# Side-chain edits to a minibinder against a Methanospirillum uracil-DNA glycosylase-like protein

The starting design was a 66-residue, four-helix minibinder that sat with its second and third helices making most of the contact. Its target was a uracil-DNA glycosylase-like domain-containing protein from Methanospirillum.

Target sequence: MHKCGLSPLLSSDCRVLILGSYPSVLSIKAGEYYAHPRNMFWKIMEIILNIPHNQTYTTRISLLLNHGIGLWDVYAACSREKSADAHIKDPVPNELKTLILNHQDIRIIFLNGRAAEKGFRKFFPDISLQTIYLPSSSPAHAVHLEEKIKRWREITKFL

Starting binder: MTLKEVFEVLDKAFEASDVRFLEYLAYYAELLEAGDEEGLKSFDEYIAADGISKEEFKALFKKMSQ

Here is the predicted structure of the unmutated complex.
């Protein structure tokens, strides 16, 4: 019924934007990015940026923004009130071009997962910023987690 | 589900703009490509915590495969 989603979180001098596809149900309920307890986003941020994953969300966001990193998603989440299905149909993209125009220090966009990459290519072909695909922050195990962290560490080169 | 089948359905899910199914199918494809067997075993529990049952996911996959 009503459009739901997480507002973009970034400082006026943000340099790196991390773009997911859409917030999970758990993230919408909590009002927090990457709230699924098994999502590795915050653990990866701890490893690559020393942001303690067990701190309060407000503290974790403050530290992330101080590094020059912002968060958003390709798609606006839709209300689930009208559907018994567990999926969202016919979503609209967020106004990413407007965000970029208002935050001119952003130099690169990291695409968190293949759904975000496909959505970005479909809806924003006219955005000329450099983009880098990252394997999703969803769970990975053992050596696969180590490989994922190597890919995500690329973020630190642009801060 | 084989990697070939998953990629075929992924393209169809993208065309249909079913974003939530697309996200989880893309993650499943990632697990298959990596050979992350522990991730594949825990996939159903991961998506169920986000409100998508194993049965719903399989039904969506089958529907998109046709």
């Amino acid at each position: 019924m009503h459009k739901c989603g997480l507002s973009p979180l970034l400082s006026s001098d943000c340099r790196v934007l991390i773009l997911g596809s859409y917030p999970s149900v758990l993230s919408i309920k909590a009002g927090e990015y990457y709230a699924h307890p098994r999502n590795m986003f915050w653990k990866i941020m701890e490893i690559i940026l020393n942001i303690p994953h067990n701190q309060t969300y407000t503290t974790r966001i403050s530290l992330l923004l101080n590094h020059g990193i912002g968060l958003w998603d390709v798609y606006a989440a839709c209300s689930r009130e009208k559907s018994a299905d567990a999926h969202i149909k016919d979503p609209v993209p967020n106004e990413l071009k407007t965000l970029i125009l208002n935050h001119q220090d952003i130099r690169i966009i990291f695409l968190n997962g293949r759904a975000a990459e496909k959505g970005f290519r479909k809806f924003f072909p006219d955005i000329s910023l450099q983009t880098i695909y990252l394997p999703s922050s969803s769970p990975a195990h053992a050596v696969h987690l180590e490989e994922k962290i190597k890919r995500w560490r690329e973020i630190t080169k642009f801060l | 589900m084989t990697l070939k089948e998953v990629f075929e359905v992924l393209d169809k899910a993208f065309e249909a703009s079913d974003v939530r199914f697309l996200e989880y199918l893309a993650y499943y494809a990632e697990l298959l490509e990596a050979g992350d067997e522990e991730g594949l075993k825990s996939f159903d529990e991961y998506i169920a915590a986000d409100g998508i049952s194993k049965e719903e996911f399989k039904a969506l996959f089958k529907k998109m495969s046709q």

Binder helix 2 ran from target Y22 and Y75 across to the target loop spanning P135 to H141. Helix 3 reached from that loop toward target H36 and V25, while helix 1 lay against target R114, K118 and K122. All structures and outcomes here are predictions, with no binding experiments behind them. Each trial was compared with the best design up to that point, called the reference.

## Trial 1: D18V+L22Q

D18V+L22Q came out far behind the starting design in the prediction. Binder D18, in the loop before helix 2, had rested against target H87, and binder L22 against target A115. The variant could not be placed reliably, leaving no new contacts to interpret. One edit removed a charge and the other made a hydrophobic position polar, but this trial could not separate their effects.

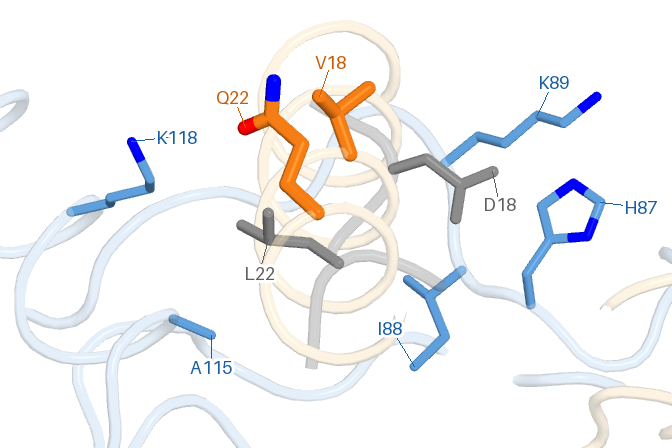
D18V+L22Q laid onto the earlier design's pose, with old side chains in gray, new ones in orange, and target H87, I88, K89, A115 and K118 in blue. Here and below, any dashes link polar atoms that lie close in one sampled model; only those that persist from model to model count as bonds in the text.

## Trial 2: Y46K

With Y46K, the prediction fell far behind the reference. The tyrosine on binder helix 3 had fitted among target H36, R38, S138 and P139, hydrogen-bonding to S138 and, through its own backbone, to H36. The lysine variant had no dependable binding position. A flexible chain probably could not replace the broad ring, and a positive charge beside target R38 may have added to the cost.

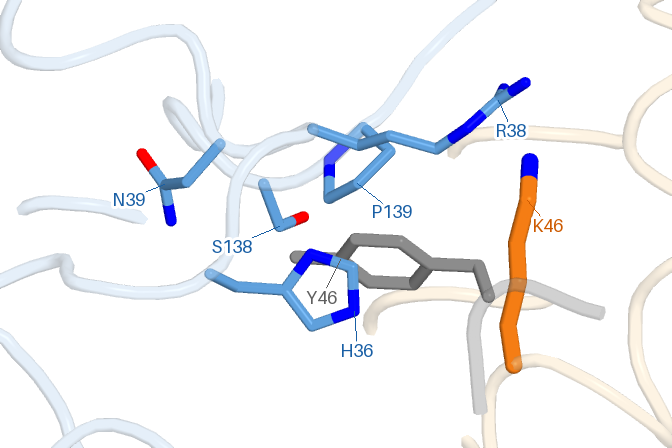
Y46K with target H36, R38, N39, S138 and P139.

## Trial 3: E45D

E45D finished about level in the prediction, and the starting design remained the reference. The glutamate on binder helix 3 only grazed target R38, as did the aspartate. Shortening such a peripheral side chain while keeping its charge apparently mattered little.

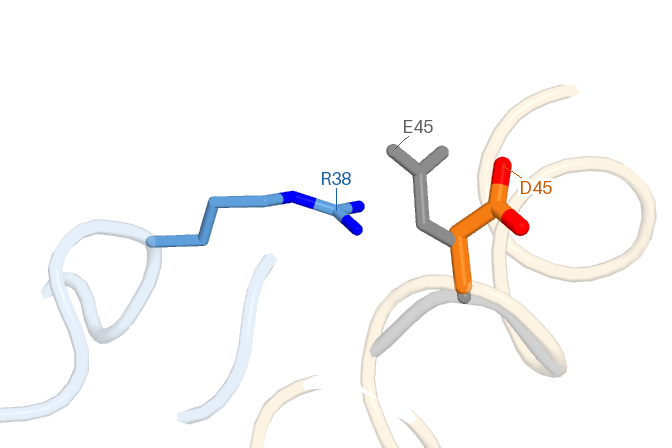
E45D beside target R38.

## Trial 4: E23Q

E23Q came out ahead in the prediction and became the reference. On binder helix 2, the glutamine kept the glutamate's hydrogen bond to target S21, added one to the backbone of target Y22, and settled against that residue. An amide can donate hydrogen bonds as well as accept them, which plausibly suited this loop better than a carboxylate did.

Elsewhere, new hydrogen bonds joined binder R20 to the backbone of target P23, and the backbone of binder G35 to target H144.

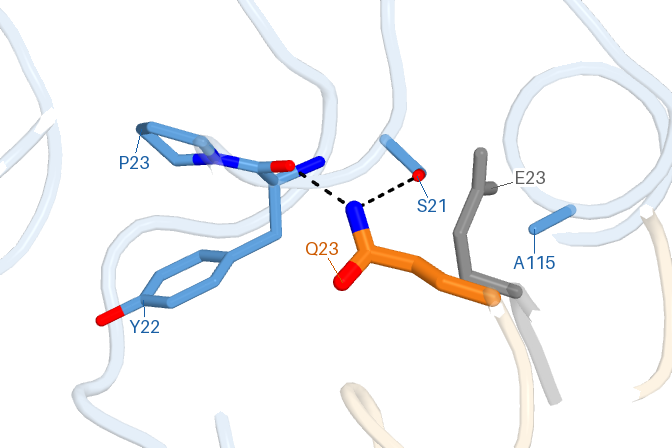
E23Q with target S21, Y22, P23 and A115.

## Trial 5: Y46A+D50N

The prediction put Y46A+D50N far behind the E23Q reference, with no trustworthy placement on the target. Alanine removed the binder ring that had lain between target H36 and P139. Asparagine neutralized binder D50, which had hydrogen-bonded to the backbone of target V25 and L26 at the start of a helix, a setting that generally suits aspartate. Either edit, or both, could have been responsible.

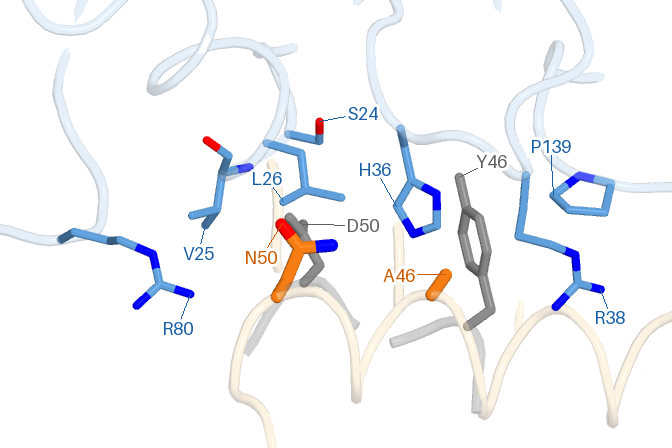
Y46A+D50N laid onto the earlier design's pose, with target residues including S24, V25, L26, H36, R38 and P139.

## Trial 6: D11W

D11W came out behind in the prediction and was not kept. The aspartate on binder helix 1 had formed a salt bridge with target K118. Tryptophan leaned against the same lysine but could not pair with its charge, and binder L10 lost contact with target R114. The charge pair seems to have been worth more than the added bulk.

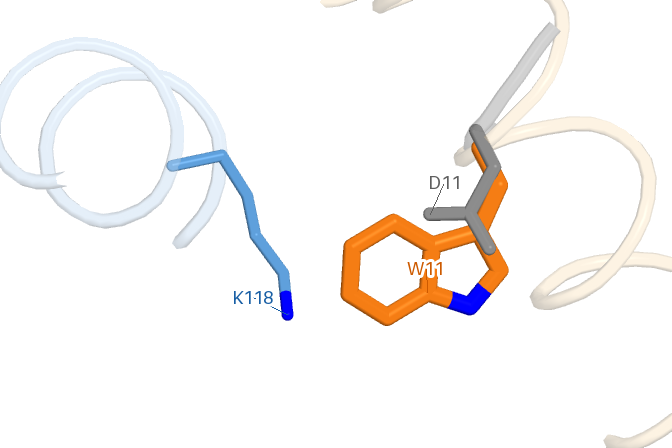
D11W beside target K118.

## Trial 7: Y27D

Y27D left the design far behind in the prediction. The tyrosine on binder helix 2 had covered target S138 and P139 and hydrogen-bonded to the P139 backbone. No reliable complex emerged with aspartate. Aromatic rings often sit well against proline, and a short, charged side chain probably supplied neither that surface nor the reach for the hydrogen bond.

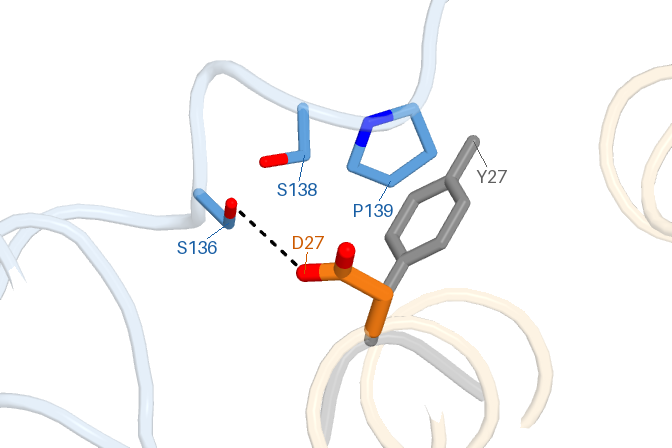
Y27D with target S136, S138 and P139.

## Trial 8: Y27Q

Y27Q also landed far behind the reference in the prediction, and its position on the target was uncertain. Glutamine is neutral, longer than aspartate and able to donate a hydrogen bond, yet it did not stand in for tyrosine. This suggested that losing the ring and its hydroxyl at target S138 and P139 was costly even with no charge introduced.

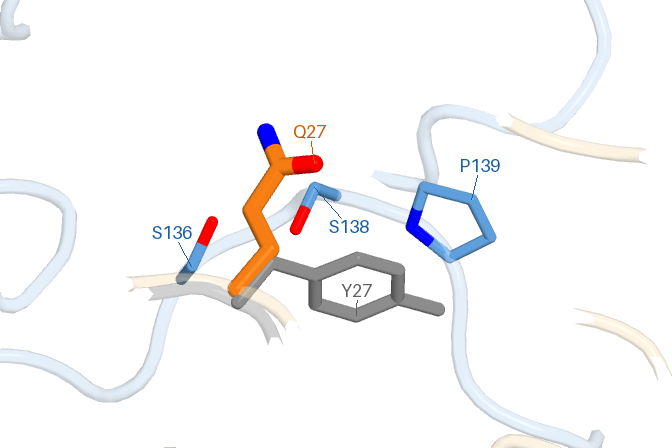
Y27Q with target S136, S138 and P139.

## Trial 9: Y27Q+E33Y

Together, Y27Q+E33Y came out far behind in the prediction. Besides removing the ring at target P139, the pair replaced the binder glutamate that had formed a salt bridge with target R114. The variant could not be positioned with confidence. Since Y27Q alone had already caused a large drop, the trial showed only that E33Y did not rescue it.

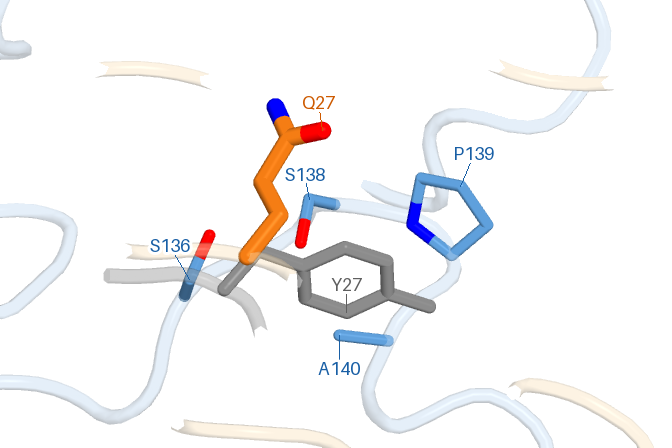
The Y27Q edit of this pair, with target S136, S138, P139 and A140.

## Trial 10: S42H+D50F

S42H+D50F trailed far behind in the prediction. On binder helix 3, S42 had only brushed target R38 and H141, whereas D50 had nestled against target S24 and V25 and bonded to the backbone of V25 and L26. A phenylalanine side chain cannot make those hydrogen bonds, so D50F was a natural suspect. With no credible model of the complex and neither edit tried alone, however, crowding by the histidine remained possible.

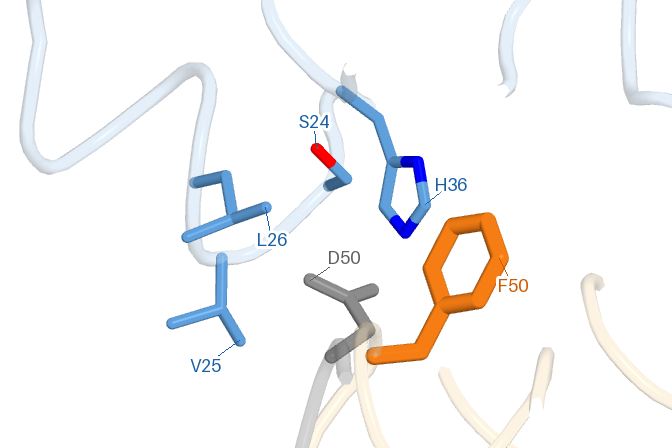
The D50F edit with target S24, V25, L26 and H36.

## Trial 11: G35W

For G35W, the prediction came out behind the reference. The glycine, in the binder loop after helix 2, had hydrogen-bonded through its backbone to target H144, which the tryptophan hardly reached. Binder E30 gained a hydrogen bond to target Y133, but binder Q23 lost its contacts with target Y22, and binder L10 parted from target R114. These distant changes suggested that replacing the flexible glycine had shifted how the binder sat.

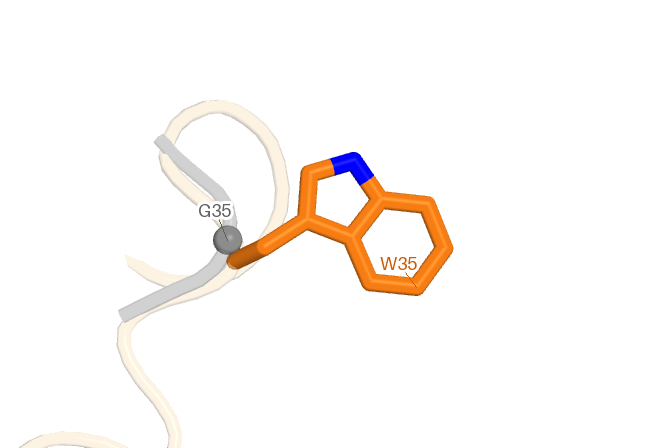
G35W, with no target residue near enough to be drawn.

## Trial 12: E38Q

E38Q ran roughly even with the reference in the prediction and was not carried forward. Glutamate and glutamine at this binder helix 3 position both lay against target H141, so the charge appeared dispensable. A new contact between binder D50 and target H36 brought no evident advantage.

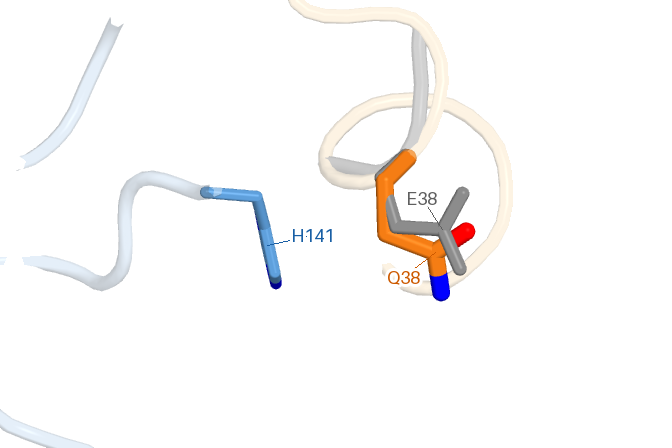
E38Q beside target H141.

## Trial 13: D36N

D36N dropped far behind in the prediction. In the reference, this binder loop aspartate hydrogen-bonded to the backbone of target H141 and rested against target H144. Asparagine is nearly the same size, yet the variant had no convincing placement. The carboxylate may have been needed as a stronger hydrogen-bond acceptor or to shape the binder loop, although the contacts alone did not explain so large an effect.

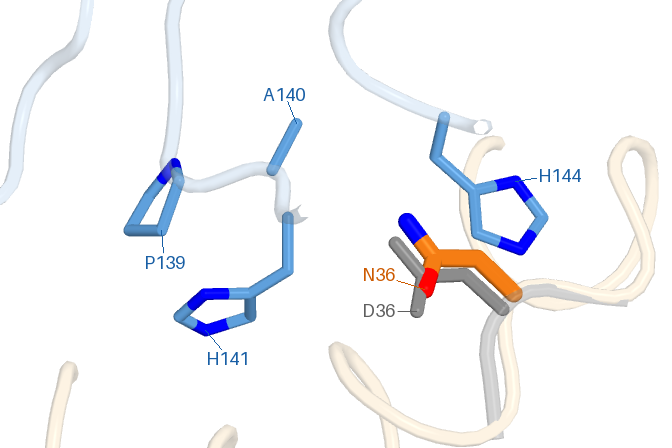
D36N with target P139, A140, H141 and H144.

## Trial 14: S17G+V19I

S17G+V19I moved ahead in the prediction, and both edits joined E23Q in the reference. Binder S17 had lain against target D90 and P91, while the glycine only skimmed target I88 and P91. At binder position 19, isoleucine kept the valine's contacts with target Y75 and P91, but in this model neither it nor binder Q23 packed against target Y22.

The contacts therefore gave no clear reason for the gain. Glycine may have eased the turn into helix 2, or isoleucine may have filled the hydrophobic patch better, but neither was tested alone.

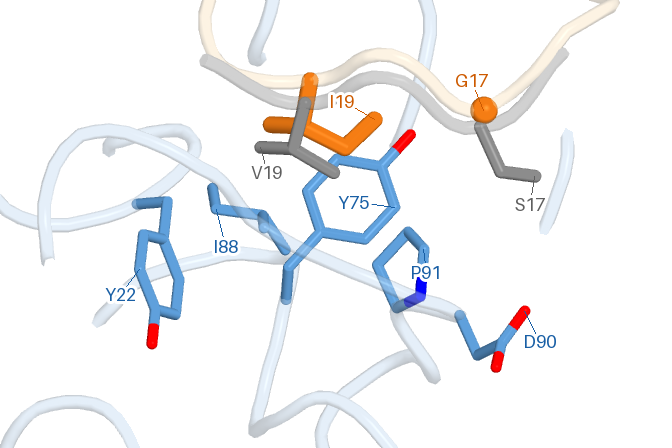
S17G+V19I with target Y22, Y75, I88, D90 and P91.

## Trial 15: L22Q

L22Q came out ahead in the prediction and was added to the reference. The leucine on binder helix 2 had sat against target A115, whereas glutamine made only glancing contact with target Y75 and A115. No new bond accounted for the improvement, though a polar side chain may have suited a partly exposed spot.

The same edit had been part of the large drop in trial 1. That pointed toward D18V as the cause there, but only tentatively, because the reference had since changed at nearby positions.

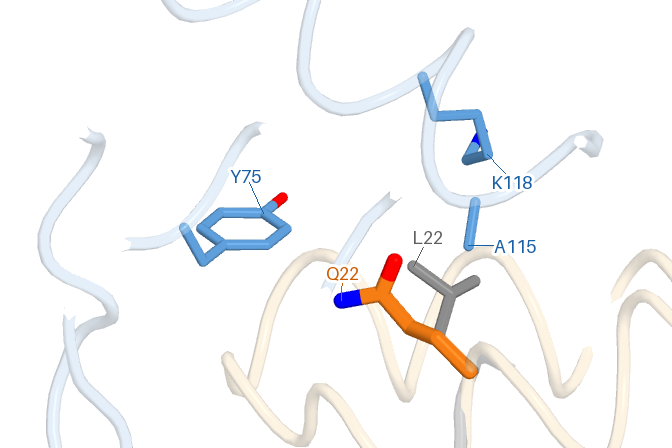
L22Q with target Y75, A115 and K118.

## Trial 16: G17Y+Y27I

G17Y+Y27I ended up far behind in the prediction, without a reliable binding position. Binder G17 had lightly touched target I88, K89 and P91, and tyrosine put a large ring into that loop. Isoleucine at binder position 27 stayed hydrophobic but lacked the flat ring and hydroxyl that had met target P139. The result agreed with the other Y27 replacements, although G17Y could also have contributed.

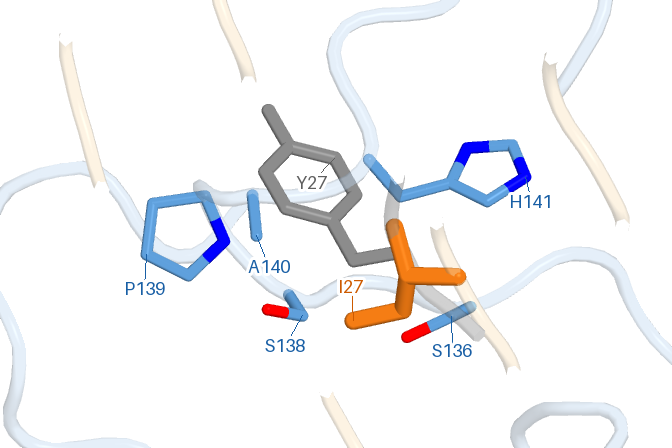
The Y27I edit with target S136, S138, P139, A140 and H141.

## The best design and what the target wants

The best design was the one from trial 15, carrying S17G+V19I+L22Q+E23Q. It came out far ahead of the start in the prediction, with a confidently modelled interface.

Final binder: MTLKEVFEVLDKAFEAGDIRFQQYLAYYAELLEAGDEEGLKSFDEYIAADGISKEEFKALFKKMSQ

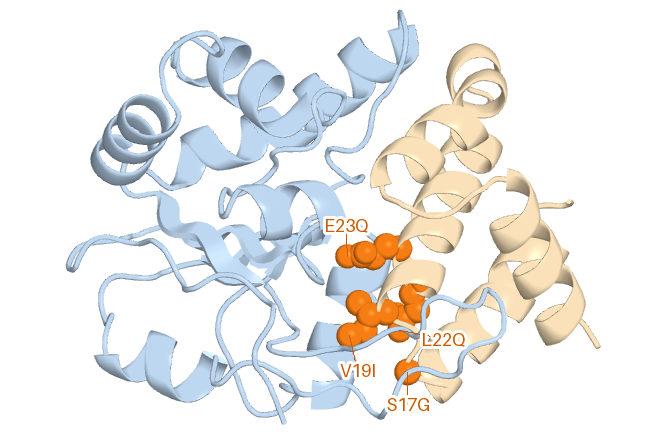
The whole final complex, with the target in pale blue, the binder in pale orange, and side chains that differ from the start as orange spheres.

The predictions favored tyrosines at binder positions 27 and 46, both against target S138 and P139, and an aspartate at binder position 36 bonded to target H141. Every single edit at these positions fell far behind. Keeping binder D11 paired with target K118 was also favored. Binder D50 looked well matched to the backbone of target V25 and L26, though it was only changed alongside other edits. The salt bridges from binder E30 to target K148 and from binder E33 to target R114 persisted, but their worth was not isolated.

Around the start of binder helix 2, the predictions preferred glutamine at 23 to hydrogen-bond with target S21 and Y22, glutamine over leucine at 22, and G17 together with I19 near target Y75 and P91. Binder positions 38 and 45 tolerated conservative changes.

The predictions argued against replacing either tyrosine, neutralizing binder D36, or putting tryptophan at binder position 11 or 35. They supported no general rule on charge: turning an acid into its amide helped at binder position 23, made little difference at 38 and cost heavily at 36, so each acid has to be judged by the target groups it faces.